User: The surface in question is a mostly helical patch on an anti-sigma factor antagonist from an Acidobacteriota bacterium. How does this 93-residue minibinder cover it?

Target: MMQLEIGEKADVRIVRVKEAKLTYPNLSAFFAEVRQLVEGGTRKLLIDLSAVTYIDSASIGCLMDIYRLMQDRGGAVKLAGVQPRVETMISMTGVHKLIDLHREEGTALEAFGPAGGGKKKGKADA

Starting binder: DEEEEELYLLENFSKEERKVFNRLVDVYLEFSEEIKKIRDESELKRAVKKISRRKKYFAKRFKNNKLGRLAARFFEKLEKQLIKVLKKLKRRQ

Structure prediction before any mutation:
Amino acid sequence: MMQLEIGEKADVRIVRVKEAKLTYPNLSAFFAEVRQLVEGGTRKLLIDLSAVTYIDSASIGCLMDIYRLMQDRGGAVKLAGVQPRVETMISMTGVHKLIDLHREEGTALEAFGPAGGGKKKGKADA
Amino acid sequence: DEEEEELYLLENFSKEERKVFNRLVDVYLEFSEEIKKIRDESELKRAVKKISRRKKYFAKRFKNNKLGRLAARFFEKLEKQLIKVLKKLKRRQ
Repeated sequence: MMQLEIGEKADVRIVRVKEAKLTYPNLSAFFAEVRQLVEGGTRKLLIDLSAVTYIDSASIGCLMDIYRLMQDRGGAVKLAGVQPRVETMISMTGVHKLIDLHREEGTALEAFGPAGGGKKKGKADA
Repeated sequence: DEEEEELYLLENFSKEERKVFNRLVDVYLEFSEEIKKIRDESELKRAVKKISRRKKYFAKRFKNNKLGRLAARFFEKLEKQLIKVLKKLKRRQ
């Protein structure tokens, strides 16, 4: 059984991964849990990876699947507490251009405020 | 300015390409940890030599494709770390 801690603050659902490794066996369980939250109405999702020290390329694919799931529903996903391997994989693949990274849950929660802290999102691209 | 970062979506990688990507991440993290432990110029020279050999290997093996460009980004970040260590050692005393 995958160890997750599910929290909520305001309208942001917080999923704290309590596993040191996010790999094949628990990756499927992780995605299934997130999918259930989104099906249940979650539109602002914060994934806390501060306990996670190891992931593989499949885990990055899973994060992209979650991003697309949230995009399809008009929602957003942000990450907090990423450690070196996760950060390396996300930044080297360019995924950080799609999924915001934050050092702590607090800063991620602030970014979910009105349009990510009030910054205009009038990006002309895509 | 510098070229924009390319978006490398792993879902567009073949199984073999994803294996190479995982290897690059492992190599990067391994070297990053080694660089953190450099205490003197002798260790720096050895690290530079090891990293340069690995950079050349990936550049030759994946010439003119996305894995080669990705590898170049990994080694660029390692080289920046080496420069920081060099500056620290030159303050040196």

Expert: Binder helix 1 lies against the target's I60, M64 and T93, helix 2 against its S57, R85 and M89, and helix 4 against its M92. Every structure and binding effect here is computed, not measured.

User: What comes of editing the binder with V25->F and K77->R?

Expert: That candidate is less likely to bind, by the model. In the starting binder, our working design, V25 touches the target's R85 and M89, and K77 its M92. The candidate cannot be placed reliably, so contacts offer no explanation.

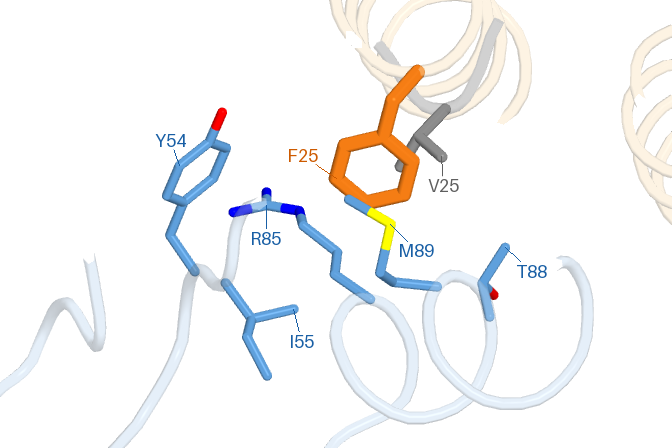
V25->F near target R85 and M89, with the old side chain gray, the new one orange and target residues blue. Each close-up shows one of several predicted models, with close polar atoms joined by dashes; the text goes by what most predictions agree on, which may be fewer bonds.

User: And Y8->H with V25->D?

Expert: The pair is computed to be strongly unfavorable. Binder Y8 rests on target T93, their backbones hydrogen-bonded. The new contacts are uncertain, but putting aspartate's charge beside target M89 may be costly.

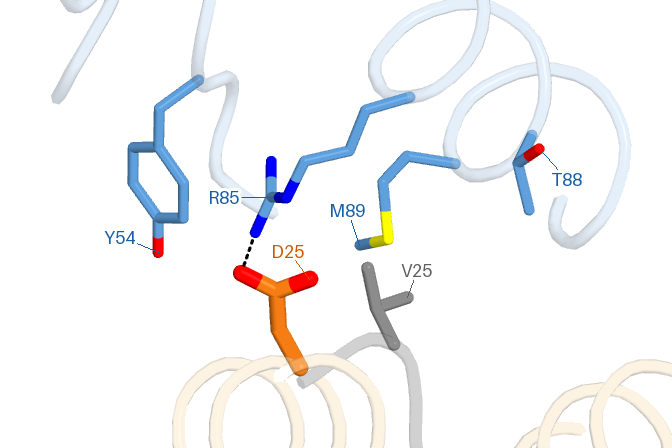
V25->D beside target R85, T88 and M89.

User: What about L7->V and Y28->W?

Expert: Binding becomes less likely in the model. Binder L7 meets target G94, and Y28 meets target T88. One side chain shrinks and the other grows, but without a dependable pose the cause stays open.

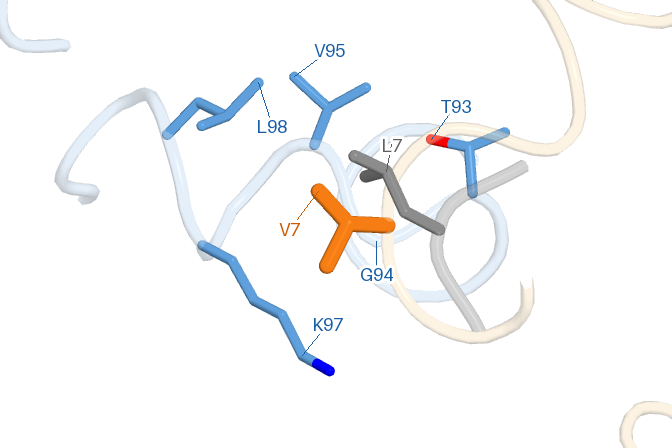
L7->V, overlaid on the earlier pose, near target T93 and G94.

User: How do D26->E and F74->L fare?

Expert: They are computed to be very unfavorable. Binder D26 forms a salt bridge with target R85, and F74 leans on target M92. Both edits keep the chemical class, so reach and shape may matter, though the new arrangement is unresolved.

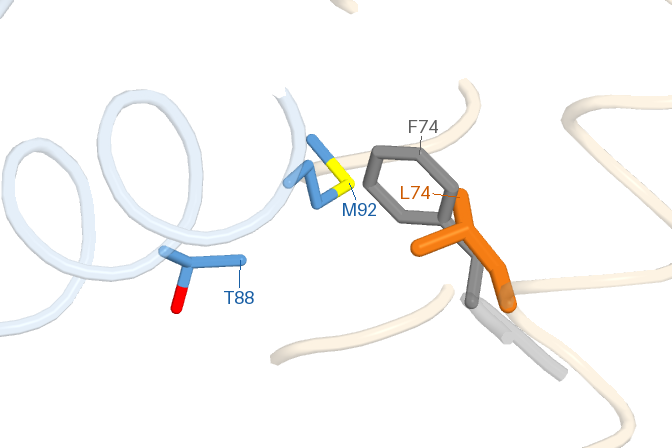
F74->L near target T88 and M92.

User: And F21->W with K77->P?

Expert: By the model, this candidate is far less likely to bind. Binder F21 sits against the target's M89 and T93, and K77 against its M92. No trustworthy pose emerges, but proline could disrupt helix 4. The working design is still the starting one.

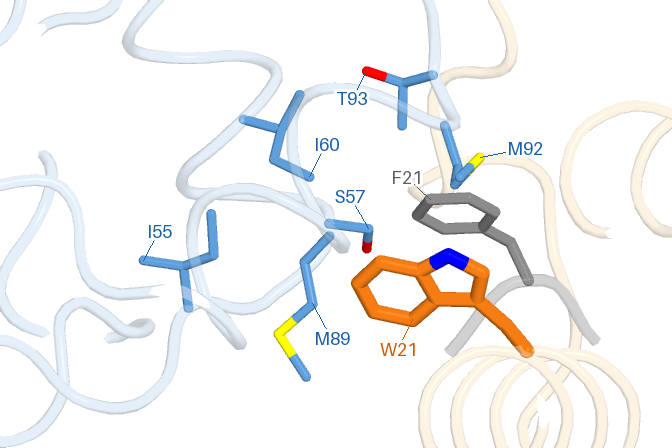
F21->W among target S57, M89 and T93.

User: What do E6->I and N22->D do?

Expert: They are computed to be favorable, and both enter the working design. Binder E6 only grazes the target, whereas isoleucine settles on its M92 and T93, plausibly a better match for that greasy patch. Binder D22 keeps asparagine's hydrogen bonds to the side chain and backbone of target S57, despite the like charge of target D56 nearby. The binder shifts: its E3 gains contact with target M92 through G94, while its Y8 and L9 leave target T93 and M64.

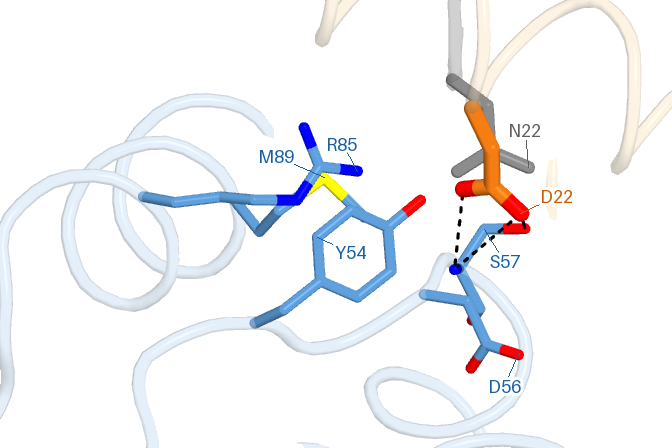
N22->D beside target D56 and S57.

User: What about R18->H with V25->F?

Expert: The model makes this candidate more likely to bind, so it becomes the working design. Binder R18 simply touches target S57; histidine hydrogen-bonds to it and reaches target A58. Binder F25 keeps valine's contacts with target R85, M89 and M92 and adds T88, probably filling the space better. The earlier candidate with V25->F has a different background and companion edit, so phenylalanine cannot take the credit alone.

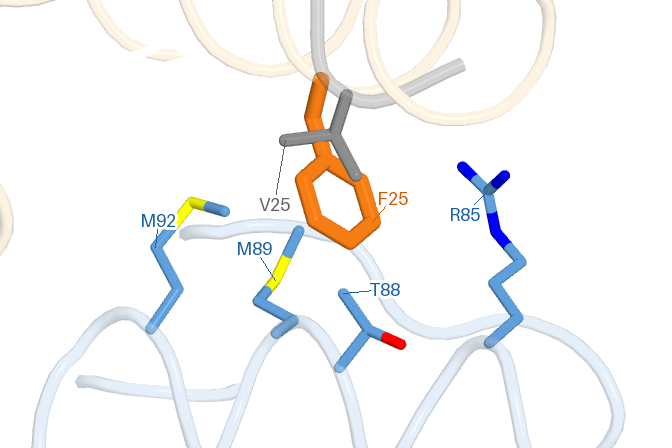
V25->F against target R85, T88, M89 and M92.

User: And H18->V with D22->M?

Expert: That combination is computed to be strongly unfavorable. Binder V18 hardly reaches target S57, and M22 lies against the target's Y54, D56 and M89. Both positions give up their hydrogen bonds to S57, which seems to outweigh any relief from charge repulsion.

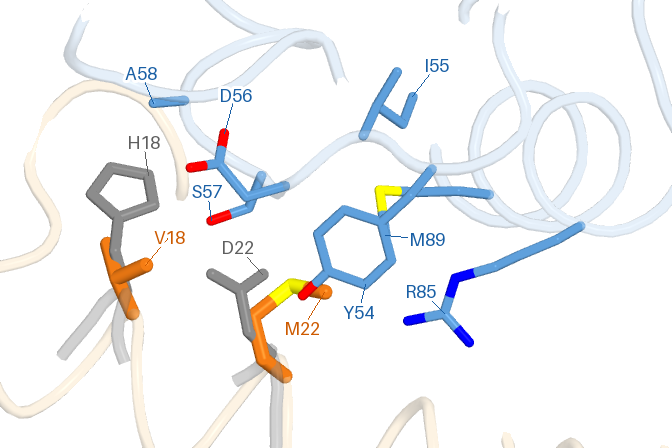
H18->V and D22->M around target Y54, D56 and S57.

User: How about E3->K and I6->N?

Expert: Modelled binding is less likely. Binder K3 hydrogen-bonds to the backbone of target S91, but glutamate's salt bridge to target K97 is gone. Binder N6 still touches target T93 and bonds to the backbone of target M92. The new bonds may not repay the loss of a charge pair and a nonpolar side chain.

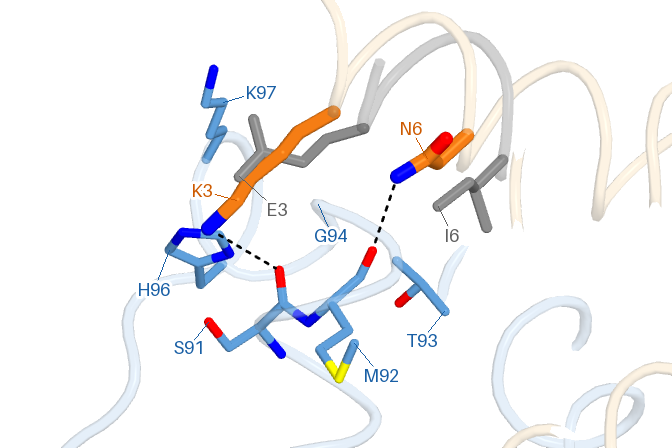
E3->K and I6->N near target S91, M92 and K97.

User: What happens with E3->D and F25->Y?

Expert: The result is computed to be very unfavorable. Binder D3 keeps the salt bridge to target K97 but no longer reaches target T93 and G94. Binder Y25 hydrogen-bonds to the backbone of target R85 and meets target Y54, while leaving M92. Lost packing at either position could be responsible.

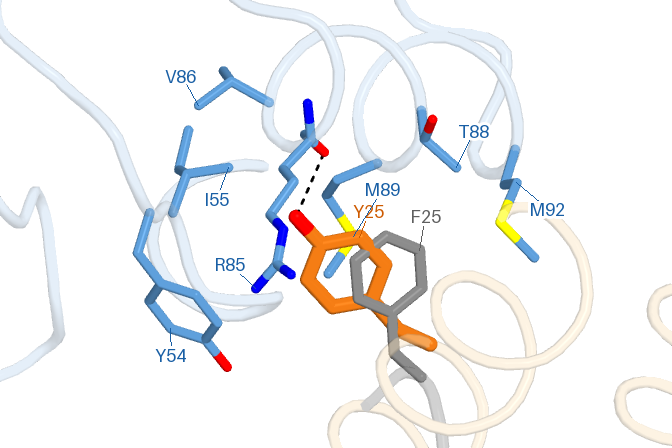
F25->Y among target Y54, R85 and M92.

User: And L10->Y with L29->K?

Expert: This candidate is much less likely to bind, by the model. Binder Y10 stays on target I60 but trades target S57 for T93. Binder L29 covers target R85 and T88, whereas lysine only brushes R85, perhaps because both are positive.

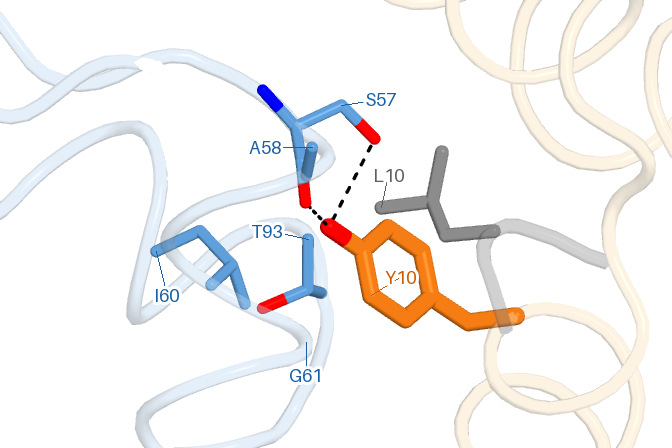
L10->Y near target S57, I60 and T93.

User: What about F21->W with F74->Y?

Expert: They are computed to be unfavorable. Binder W21 keeps target S57 and adds T93, and Y74 adds a backbone hydrogen bond to its contact with target M92. Those gains don't explain the result, but binder F25 loses target R85 and D1 its salt bridge to target K97, so larger rings may unsettle the fit.

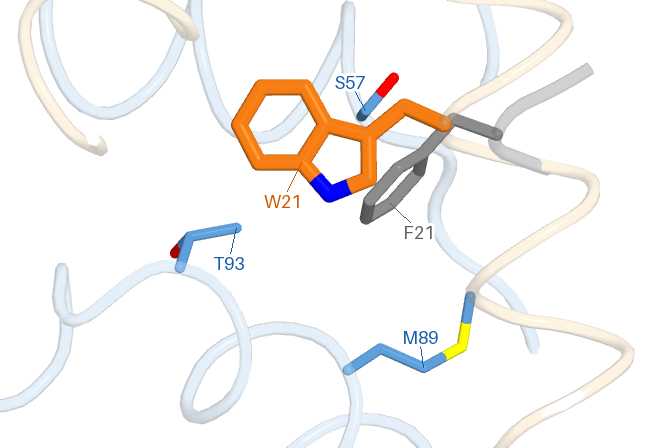
F21->W beside target S57, M89 and T93.

User: And E11->D with F74->P?

Expert: The model finds binding far less likely. Binder D11 retains the salt bridge to target R68 but loses glutamate's contact with target M64. Binder P74 gives up target M92 and probably distorts helix 4.

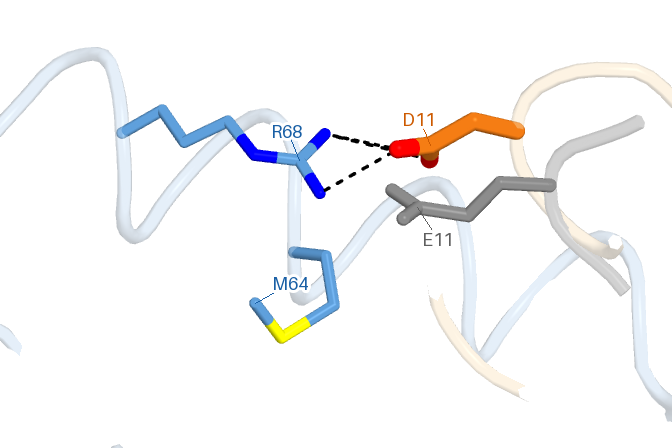
E11->D near target M64 and R68.

User: How do D22->H and F25->V turn out?

Expert: Strongly unfavorable, as computed. Binder H22 exchanges the hydrogen bonds to target S57 for others to target Y54, R85 and the I55 backbone. The smaller V25 loses target T88 and M92. The whole binder moves, suggesting that these positions help hold it in register.

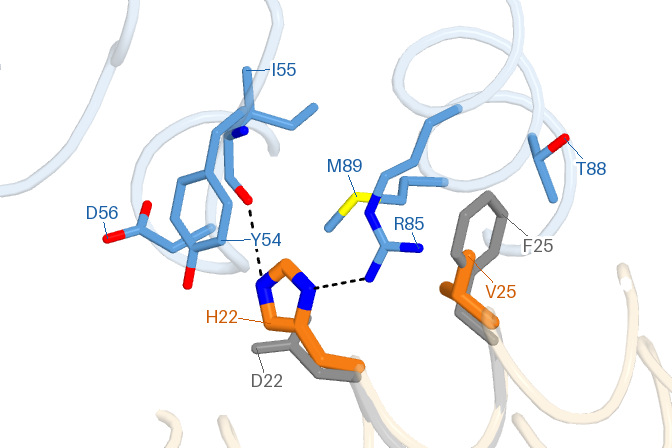
D22->H and F25->V near target Y54, R85 and M89, with the old binder overlaid on the new pose.

User: What about L10->V and L29->M?

Expert: This candidate is more likely to bind, by the model, and becomes the working design. The partners stay the same: target S57 and I60 for binder V10, target R85 and T88 for binder M29. Binder F21 regains target M89. A compact valine and a flexible methionine may ease the fit, though the contacts say little.

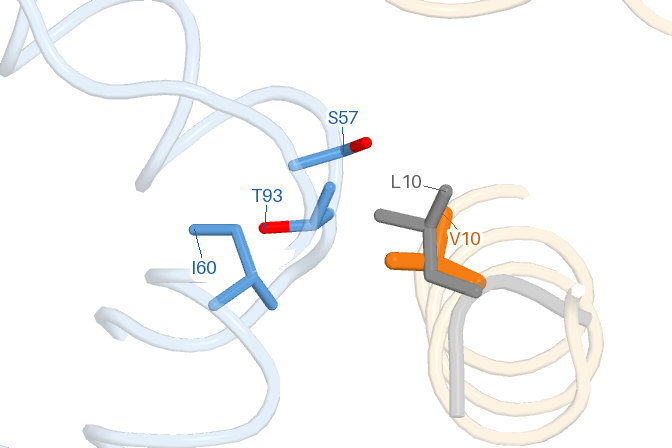
L10->V beside target S57 and I60.

User: And E4->L with E76->R?

Expert: The computed effect is about neutral, so neither is kept. Neither glutamate has a stable target contact. Binder L4 reaches target L98, while R76 stays unengaged; an added contact at the rim apparently need not help.

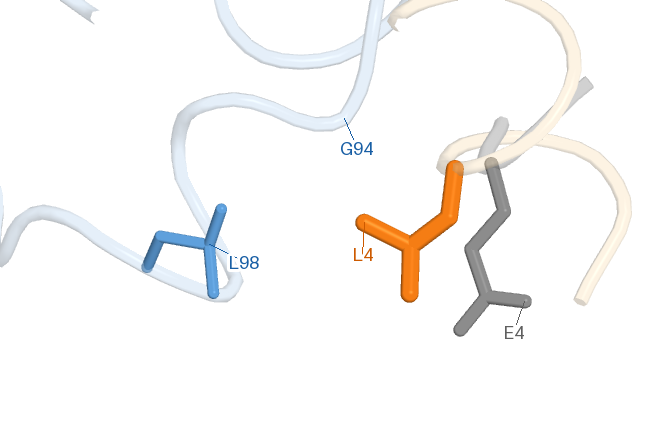
E4->L near target G94 and L98.

User: What comes of F25->Y and K77->Q?

Expert: They are computed to be unfavorable. Binder Y25 keeps phenylalanine's partners and hydrogen-bonds to the backbone of target R85, while Q77 loses lysine's contact with target M92. That loss, or the cost of burying a hydroxyl, may be the reason.

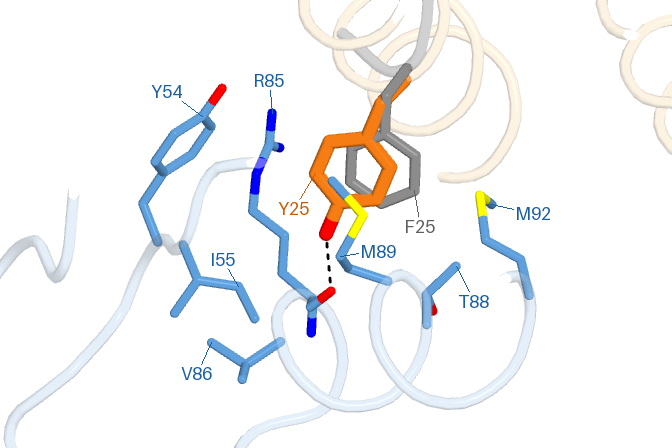
F25->Y against target R85, T88 and M89.

User: And F25->Y with F74->S?

Expert: Binding is far less likely in the model. Tyrosine makes the same contacts as in the previous candidate, but binder S74 cannot reach target M92, and K77 lets go of it too. The larger setback suggests that covering M92 matters.

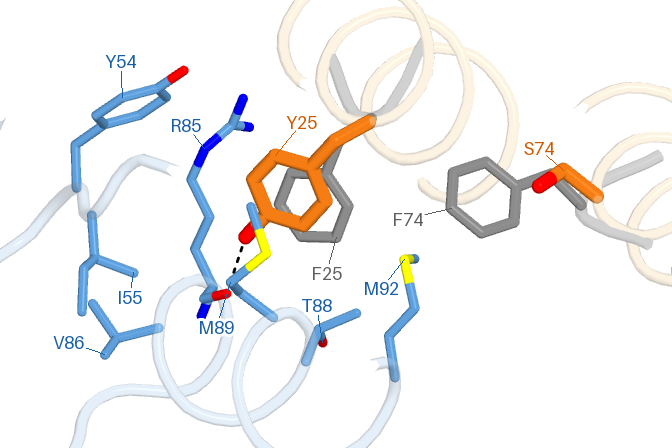
F25->Y and F74->S around target R85 and M92.

User: Which design is best overall?

Expert: The working design carrying E6->I, L10->V, R18->H, N22->D, V25->F and L29->M, which by the model is far more likely to bind than the start and has a confidently predicted interface.

Final binder: DEEEEILYLVENFSKEEHKVFDRLFDVYMEFSEEIKKIRDESELKRAVKKISRRKKYFAKRFKNNKLGRLAARFFEKLEKQLIKVLKKLKRRQ

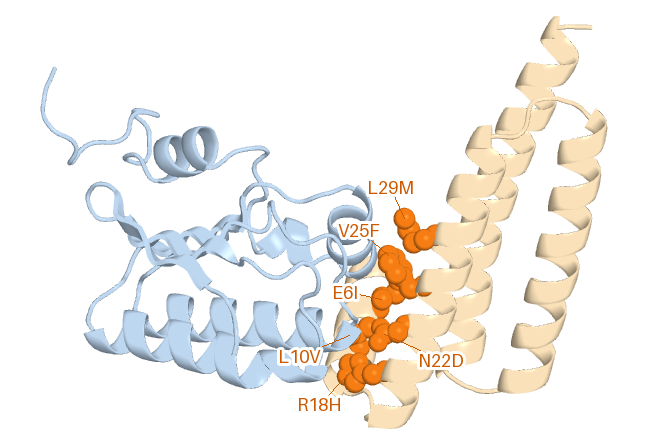
The final complex, with the target pale blue, the binder pale orange and side chains that differ from the start as orange spheres.

User: What does this target want from a binder?

Expert: The edits come in pairs, so individual preferences are inferences. The predictions favor nonpolar cover over the target's T88, M89, M92 and T93: phenylalanine at binder positions 21, 25 and 74, isoleucine at 6 and methionine at 29, plus a compact valine at 10 against target I60. They also favor hydrogen bonds from binder H18 and D22 to target S57, with binder E3, E11 and D26 paired to target K97, R68 and R85.

They disfavor hydroxyls on the rings at binder positions 25 and 74, tryptophan at 21, lysine facing the target's positive residues, proline in helix 4, and edits that uncover target M92 or abandon the bonds to target S57.